Target, a lipocalin-like domain-containing protein from Cytophagales (possibly just one domain): MKNIILAIFFLSLFFSCRPEFEDIRQPESRSAGLSGTWTLSSVFQVDEKAVSKGYPDFVQRIELTEKAGFNDYQLVLNQNSDGRPTSFEEVNSDAPEIIGITSGTWTLDDPDYPQELTFTNEAGKSFTMKISTYLGLAEGELNLSFSRIVDDEPIVTYEYKFVK

Starting binder, a 120-residue nanobody: QVQLQESGGGLVQPGGSLRLSCAASGSIPIFLIMGWYRQDPGKGRELVALINDDGRTHYAGSVKGRFTISRDNAKNTVYLEMSSLKPEDTAVYYCNAQRFALREPSQNFWGQGTQVTVSS

This is the structural model for those sequences.
């Protein structure tokens, strides 16, 4: 009887001393921060050849927001109750094309630490953008980029900044 | 559909001056970068000067302080004022303009070139 009581007591202590469920699961910087209605704030074009040649910043990175008419553009990213991506919608009245798919589903390359968003319509046409940085996401800033690749080299990159 | 036409080249003595002009056809409000390049026989094209649509400039070290780039956006024209010309400035000078092209490589347009010869 003495040994059985002691064994039960040890087992109870182990269960009572482990409140780690919140520390292990800290996903608040991942897909949960990506959903919402995002308003386009700025667009830059990066000439990757000019970058490689070390040209001045104003040659490397060209601000396009006003110059190319990137106004009145929104990207709506929806999620389900589990925080998984569902539908998206592109709200564009007169800005140049960004995604070229007005609605459909969006997906992530990695649910825990996504680096890419892929947009897909009903017909299976898709378009992928990179998350260029997570800086500012908690403050309502989403930074996406798209690069044109030729012969395994980026030749031009578009940097899109969204705010909510 | 866009064409660039250089003018103002010629023969000049050392220490002399020339003004190159390059006019683009039509009104193209999104030429974001314009510039001048030059080419010696048997060599690649060398950057001389760049100017963006808000007037920021960049010069090759060999011409800085002697050459001045400017542009007139209303006329769709870029200029190169060349002073204190040296024999080593002898080259064919090419106008370049970069047009914005979304999701595509930027479109680069080149003039046919104008000869500058610096000799006594």
């Amino acid at each position: 009887m003495k040994n059985i009581i002691l064994a039960i007591f040890f087992l109870s202590l182990f269960f009572s001393c482990r409140p780690e469920f919140e520390d292990i699961r800290q996903p608040e910087s991942r897909s949960a921060g990506l959903s919402g209605t995002w308003t386009l704030s700025s667009v830059f074009q990066v000439d990757e050849k000019a970058v490689s040649k070390g040209y001045p910043d104003f040659v490397q990175r060209i601000e396009l927001t006003e110059k190319a008419g990137f106004n009145d553009y929104q990207l709506v990213l929806n999620q389900n109750s589990d925080g998984r991506p569902t539908s998206f919608e592109e709200v564009n009245s007169d800005a140049p094309e960004i995604i070229g798919i007005t609605s459909g589903t969006w997906t992530l390359d990695d649910p825990d630490y996504p680096q890419e968003l892929t947009f897909t319509n009903e017909a299976g046409k898709s378009f992928t953008m990179k998350i260029s940085t997570y800086l500012g996401l908690a403050e309502g800033e989403l930074n996406l980029s798209f690069s044109r690749i030729v012969d395994d080299e980026p030749i031009v990159t578009y940097e899109y900044k969204f705010v909510k | 559909q866009v064409q660039l036409q250089e003018s103002g080249g010629g023969l000049v003595q050392p220490g002399g001056s020339l003004r190159l002009s390059c006019a683009a056809s039509g009104s193209i409000p999104i030429f974001l970068i314009m510039g001048w390049y030059r080419q010696d026989p048997g060599k690649g094209r060398e950057l001389v000067a760049l100017i963006n649509d808000d007037g920021r400039t960049h010069y090759a070290g060999s011409v800085k302080g002697r050459f001045t780039i400017s542009r007139d956006n209303a006329k769709n024209t870029v200029y190169l004022e060349m002073s204190s010309l040296k024999p080593e400035d002898t080259a064919v000078y090419y106008c370049n303009a970069q047009r914005f092209a979304l999701r595509e490589p930027s479109q680069n347009f080149w003039g046919q070139g104008t000869q500058v010869t610096v000799s006594s």

The site had two neighboring parts. The nanobody's CDR1 and CDR2 loops covered a largely hydrophobic patch of the target around Y55, F58, V59 and I62, with K67 nearby. CDR3 reached toward the target's P96, E97, R148 and aromatic F127, F146 and Y158.

Numbering is sequential along each chain, with no antibody scheme. Every structure and binding effect here was computed, and none was measured. Each mutant was built on the best design so far, the incumbent, and compared with it.

The L102M/R103L mutant was predicted to bind about as well as the starting nanobody, which stayed the incumbent. In CDR3, M102 traded the target's E97 for F70. L103 gave up arginine's salt bridge to E97 and its contacts with F127 and F146, but added a backbone hydrogen bond to R148. Gains and losses may have cancelled.

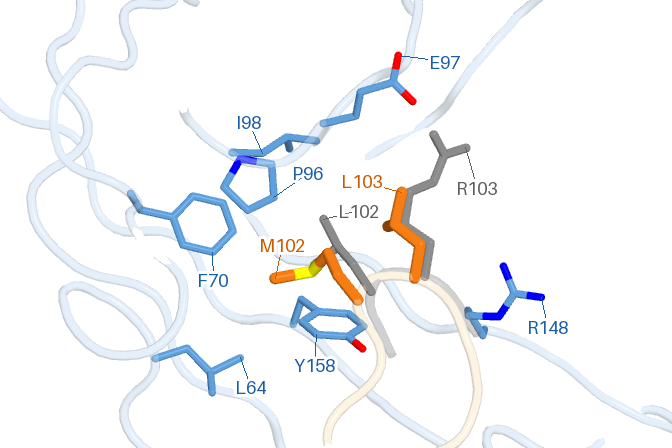
L102M and R103L near the target's E97, R148 and Y158, with old side chains in gray, new ones in orange and target residues in blue. These views use one predicted model apiece and draw its polar contacts as dashes; the text counts only contacts that most of the models share.

After L32D and N52E, predicted binding was reduced. Binder L32 in CDR1 had rested against the target's I62, and N52 in CDR2 against F58. The mutant could not be placed reliably, but negative charges probably suited these greasy neighbors poorly.

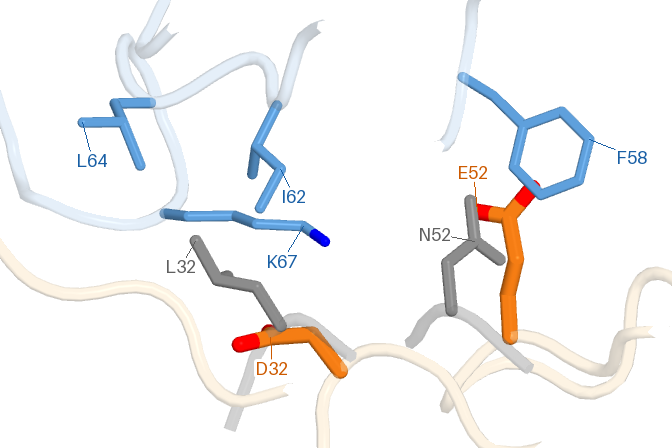
L32D and N52E with the target's F58, I62, L64 and K67.

Together, D53G, F100G, P105I and S106G came out as strongly affinity-reducing in the prediction. The glycines removed side chains that had made a salt bridge to the target's K67, contacts with L64 and A68, and a hydrogen bond to Q45. No dependable pose emerged to help apportion the blame.

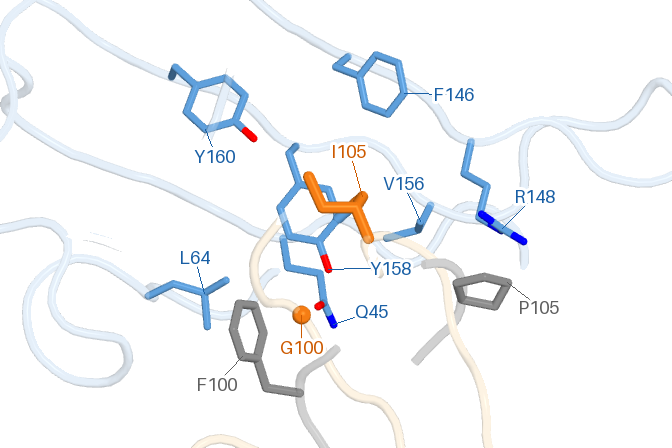
F100G and P105I near the target's L64, R148 and Y158.

I30T with L102V left the binder's modelled hold much tighter, and this mutant became the incumbent. Position 30 in CDR1 went from grazing the target's K67 to no lasting contact. V102 let go of P96 and E97, kept Y158 and gained a backbone hydrogen bond to R148, while binder F100 picked up F70 and P96. The shorter valine may have let CDR3 settle better, though neither mutation was tested alone.

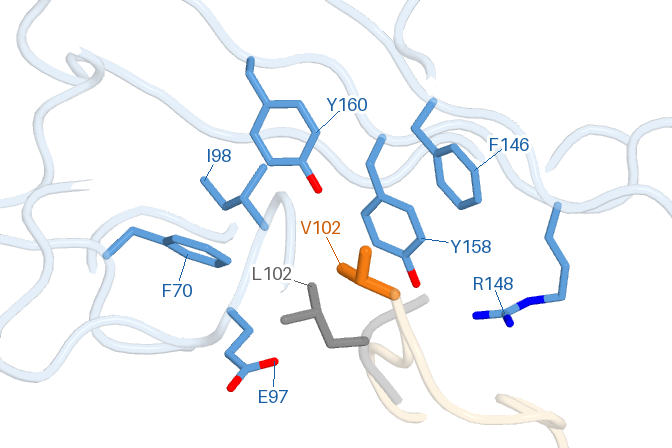
L102V near the target's E97, R148 and Y158.

Introducing D53G and Q98F sharply lowered predicted affinity. Binder D53 had paired with the target's K67, and binder Q98 in CDR3 had hydrogen-bonded to Q45 and D47. The binding mode became uncertain, but neither new side chain could supply those polar links.

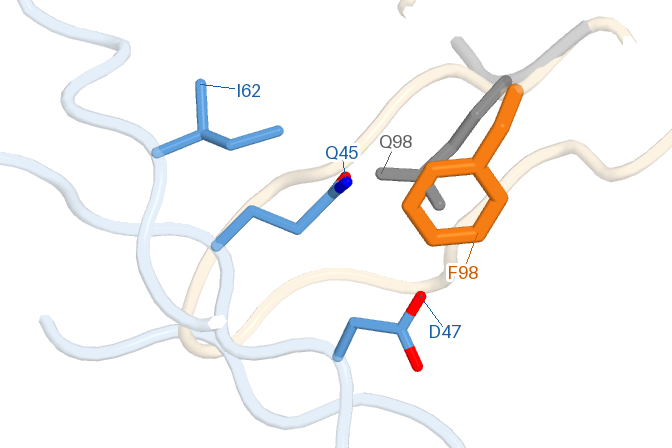
Q98F with the target's Q45, D47 and I62, the mutant laid onto the earlier design's pose.

R56N, H58L, A101V and Q107R were predicted to strongly disfavor complex formation. Binder R56 and H58 had both touched the target's F58, A101 had made backbone hydrogen bonds to R148 and Y158, and Q107 had leaned on V156. With both CDR2 and CDR3 altered and no trustworthy pose, the cause stayed unclear.

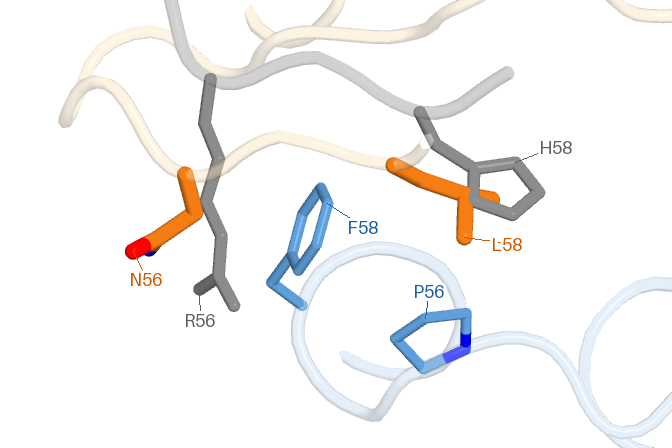
R56N and H58L beside the target's P56 and F58.

The R56F/P105G mutant was a stronger binder in the prediction and took over as incumbent. Binder F56 met the target's F58 as arginine had, now with an aromatic ring. P105 had only brushed R148, whereas G105 made a backbone hydrogen bond to Y158. Glycine's flexibility and free backbone NH plausibly helped CDR3 fit that strand, though the two mutations share the credit.

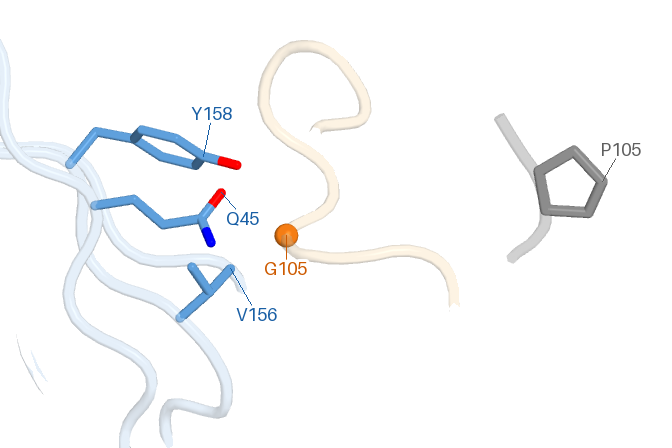
P105G with the target's Q45, V156 and Y158, the old binder laid onto the new pose.

Following I33K and G105A, predicted binding fell steeply. Binder I33 in CDR1 had sat against the target's V59 and I62, an unwelcoming place for a charge. Alanine may also have disturbed the backbone bond from G105 to Y158, but the model was too uncertain to tell.

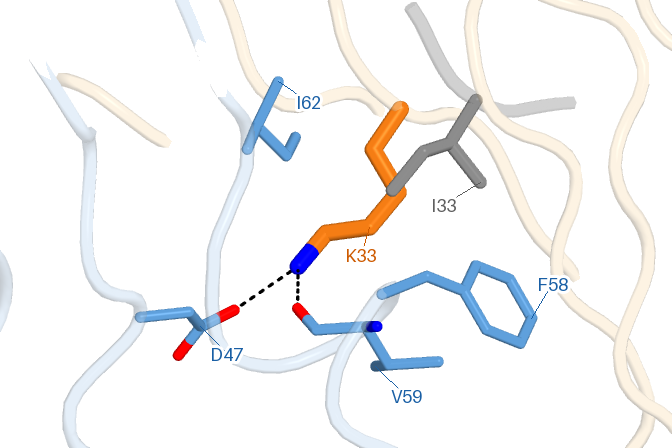
I33K near the target's F58, V59 and I62.

D54T plus G105Y was computed to be strongly affinity-reducing. Position 54 in CDR2 lost its salt bridge to the target's K67. Y105 lost the backbone bond to Y158 and merely skimmed R148, so the large ring apparently bought little in return.

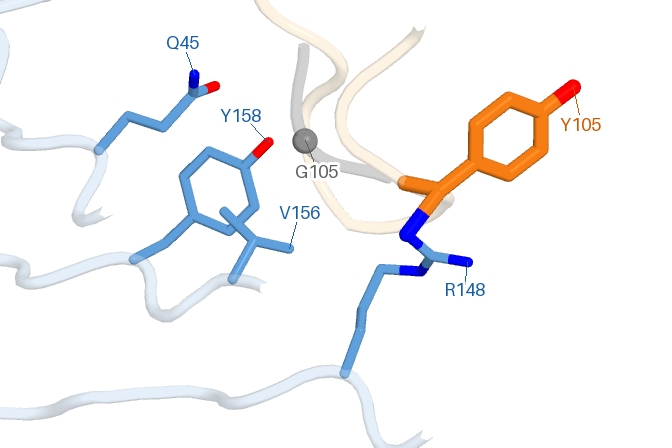
G105Y near the target's R148, V156 and Y158.

I33L and F100N left the predicted hold far looser, with no credible pose. Binder I33 had touched the target's V59 and I62, and F100 had nestled among L64, A68, F70 and Y158. Leucine is a conservative swap, so the small, polar asparagine in that hydrophobic pocket was the likelier culprit.

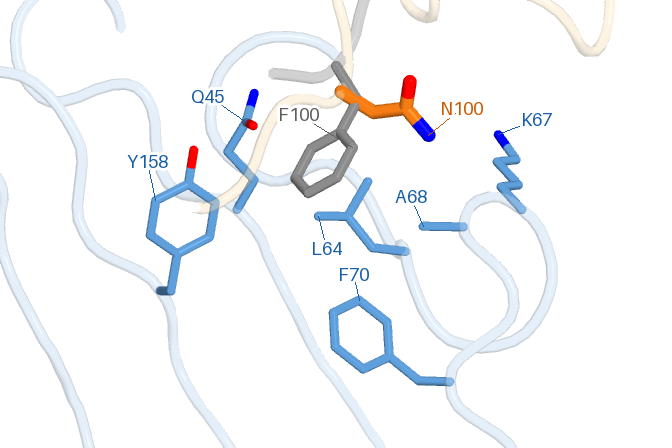
F100N among the target's L64, A68, F70 and Y158.

Introducing I33L, D54E, T57A and F100Y raised predicted affinity, and all four were carried forward. Binder Y100 kept phenylalanine's partners and added the target's P96, while L33 exchanged V59 for F58. E54 lost the salt bridge to K67, and position 57 remained peripheral. No single mutation can claim the gain, but leucine was evidently acceptable at 33, adding to the suspicion against asparagine at 100.

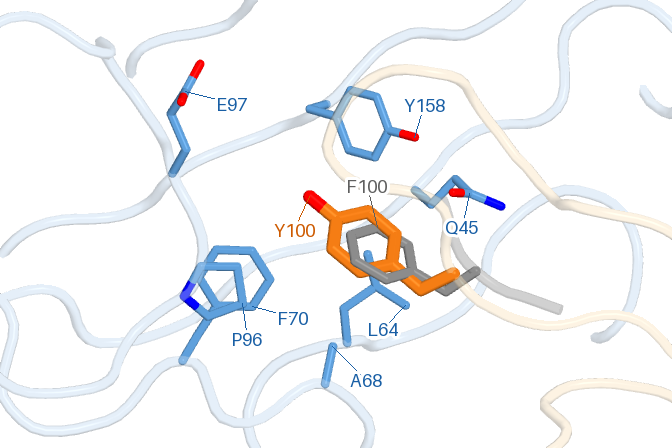
F100Y among the target's L64, A68, F70, P96 and Y158.

F56N with V102G was expected to leave complex formation about unchanged, so the incumbent stayed. Binder N56 still touched the target's F58, and G102 swapped valine's contact with E97 for a backbone hydrogen bond to Y158. Neither old side chain looked indispensable, although opposing effects could have balanced out.

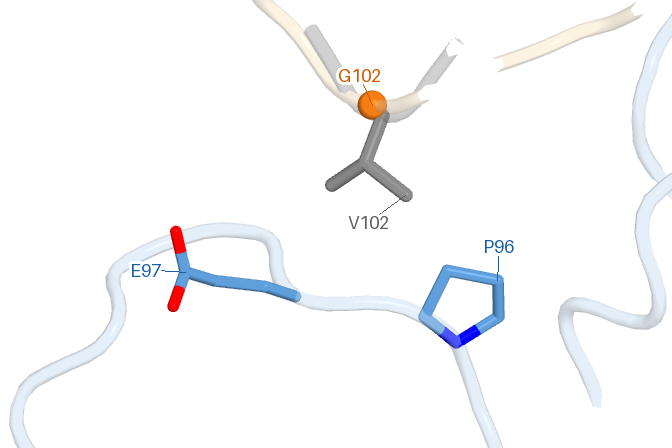
V102G beside the target's P96 and E97.

The Y100G/R103K mutant was predicted to be a much weaker binder. K103 kept arginine's contacts, including the salt bridge to the target's E97, but binder G100 only grazed Q45 and Y158. The pose shifted, and binder E104 and G105 lost their links to R148 and Y158. The emptied pocket seemed the best explanation.

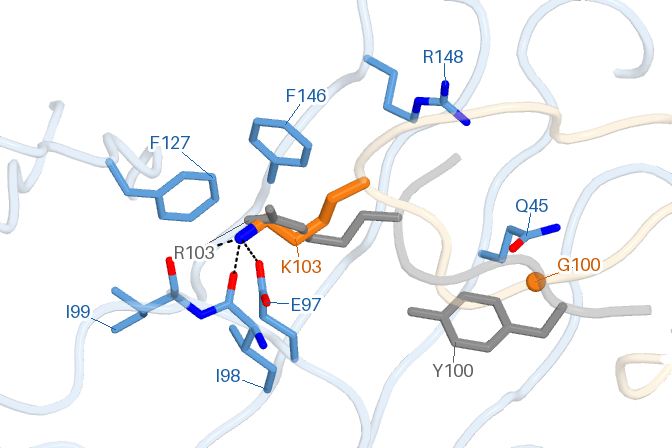
Y100G and R103K with the target's Q45, E97, F127 and F146.

With V102R and G105R, modelled binding dropped a long way. R102 gained a salt bridge to the target's E97, but R105 lost the backbone bond to Y158. Binder R103 also lost its contact with I98 and came close to the like-charged K125. Three arginines may have been too much bulk and charge for this stretch of CDR3.

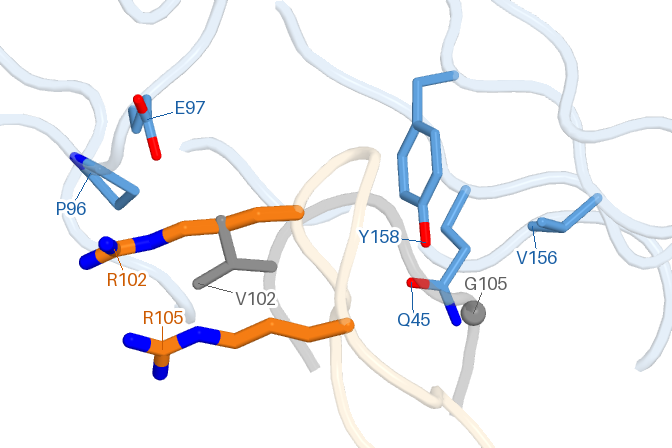
V102R and G105R near the target's E97, V156 and Y158.

The prediction for L32T and N52M was a large loss of affinity. Binder L32 had spanned the target's I62, L64 and K67, and N52 had adjoined F58. Threonine may have been too short and polar, or methionine too long; the pose was too doubtful to say.

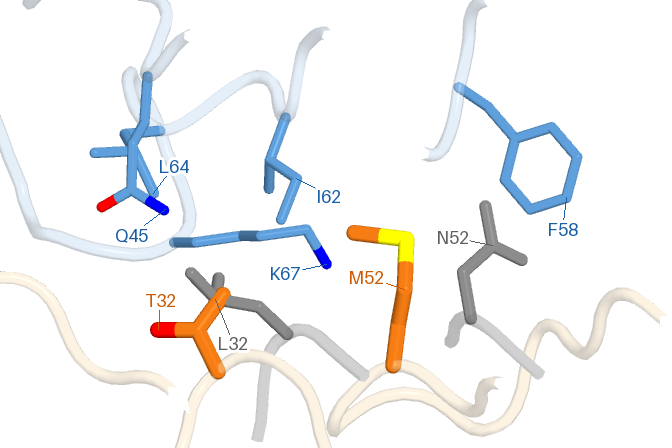
L32T and N52M near the target's F58, I62, L64 and K67.

T30L and L33F made the computed hold much looser. L30 reached the target's K67, and F33 added V59 to its contacts with F58 and I62. However, binder L50 came away from Y55 and V59, and binder H58 from the target's F58. The extra bulk in CDR1 may have pushed CDR2 off its patch.

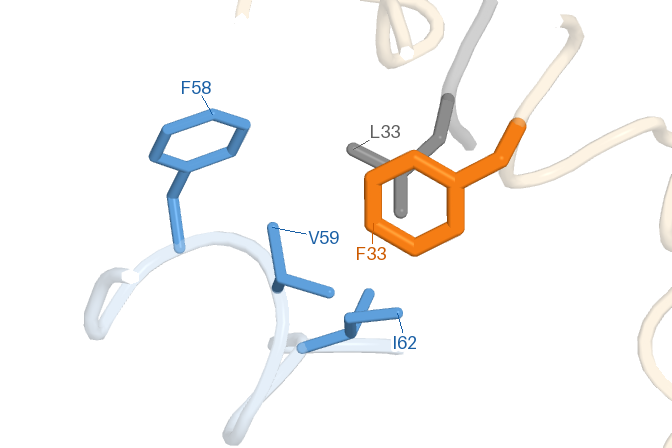
L33F against the target's F58, V59 and I62.

Introducing L50R, D53N, A57K and Y100H greatly lowered predicted affinity and left the pose unresolved. The mutations put charges at the peripheral position 57 and where L50 had met the target's Y55 and V59. They also neutralized K67's partner and gave the hydrophobic pocket a smaller, more polar ring. Several of these could have hurt.

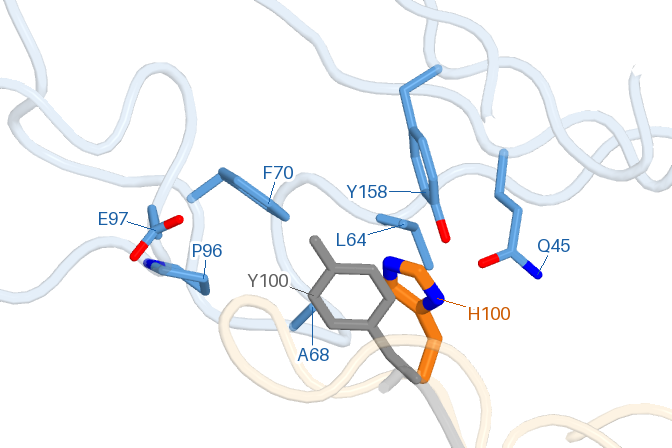
Y100H among the target's L64, F70 and Y158, the mutant laid onto the earlier design's pose.

T30I, A57T, V102G and R103F were predicted to weigh heavily against complex formation. Positions 30 and 57 stayed marginal, and G102 made backbone bonds to the target's R148 and Y158. F103 touched more of the target's loop but gave up the E97 salt bridge. Meanwhile binder L33 lost F58 and I62, and L50 lost Y55, so CDR3's new fit may have come at the other loops' expense.

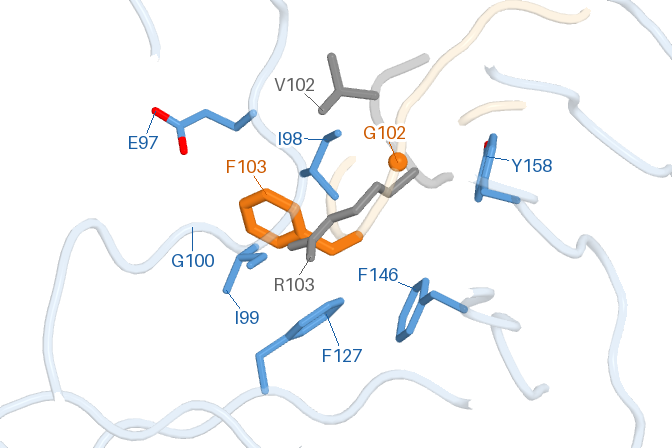
V102G and R103F near the target's E97, I98, F127, F146 and Y158.

The best design overall carried I30T, I33L, D54E, R56F, T57A, F100Y, L102V and P105G. It was predicted to bind far better than the start, with moderate confidence in its interface.

Final binder: QVQLQESGGGLVQPGGSLRLSCAASGSIPTFLLMGWYRQDPGKGRELVALINDEGFAHYAGSVKGRFTISRDNAKNTVYLEMSSLKPEDTAVYYCNAQRYAVREGSQNFWGQGTQVTVSS

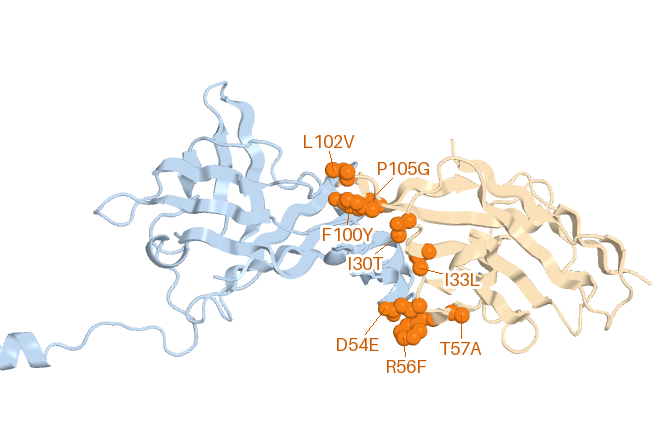
The whole final complex, target in pale blue and binder in pale orange, with side chains that differ from the start as orange spheres.

For this target, the predictions favor a large aromatic residue, tyrosine or phenylalanine, at binder position 100, among the target's L64, A68, F70 and Y158. They favor a small residue at 102 and glycine at 105, letting CDR3's backbone bond to Y158. Binder R103 and E104 complement the target's E97 and R148, although leucine at 103 was tolerated in one pairing. Across the target's Y55, F58, V59 and I62, they favor medium-sized aliphatic residues at binder positions 32, 33 and 50, with an aspartate at 53 facing K67.

The changes to avoid are charges against that hydrophobic patch, small or polar residues at 100, bulk at 33 or 105, and loss of D53. These were all tested alongside other mutations, so each remains an inference. Extra contacts in one loop were no guarantee of predicted gain when another loop lost its footing.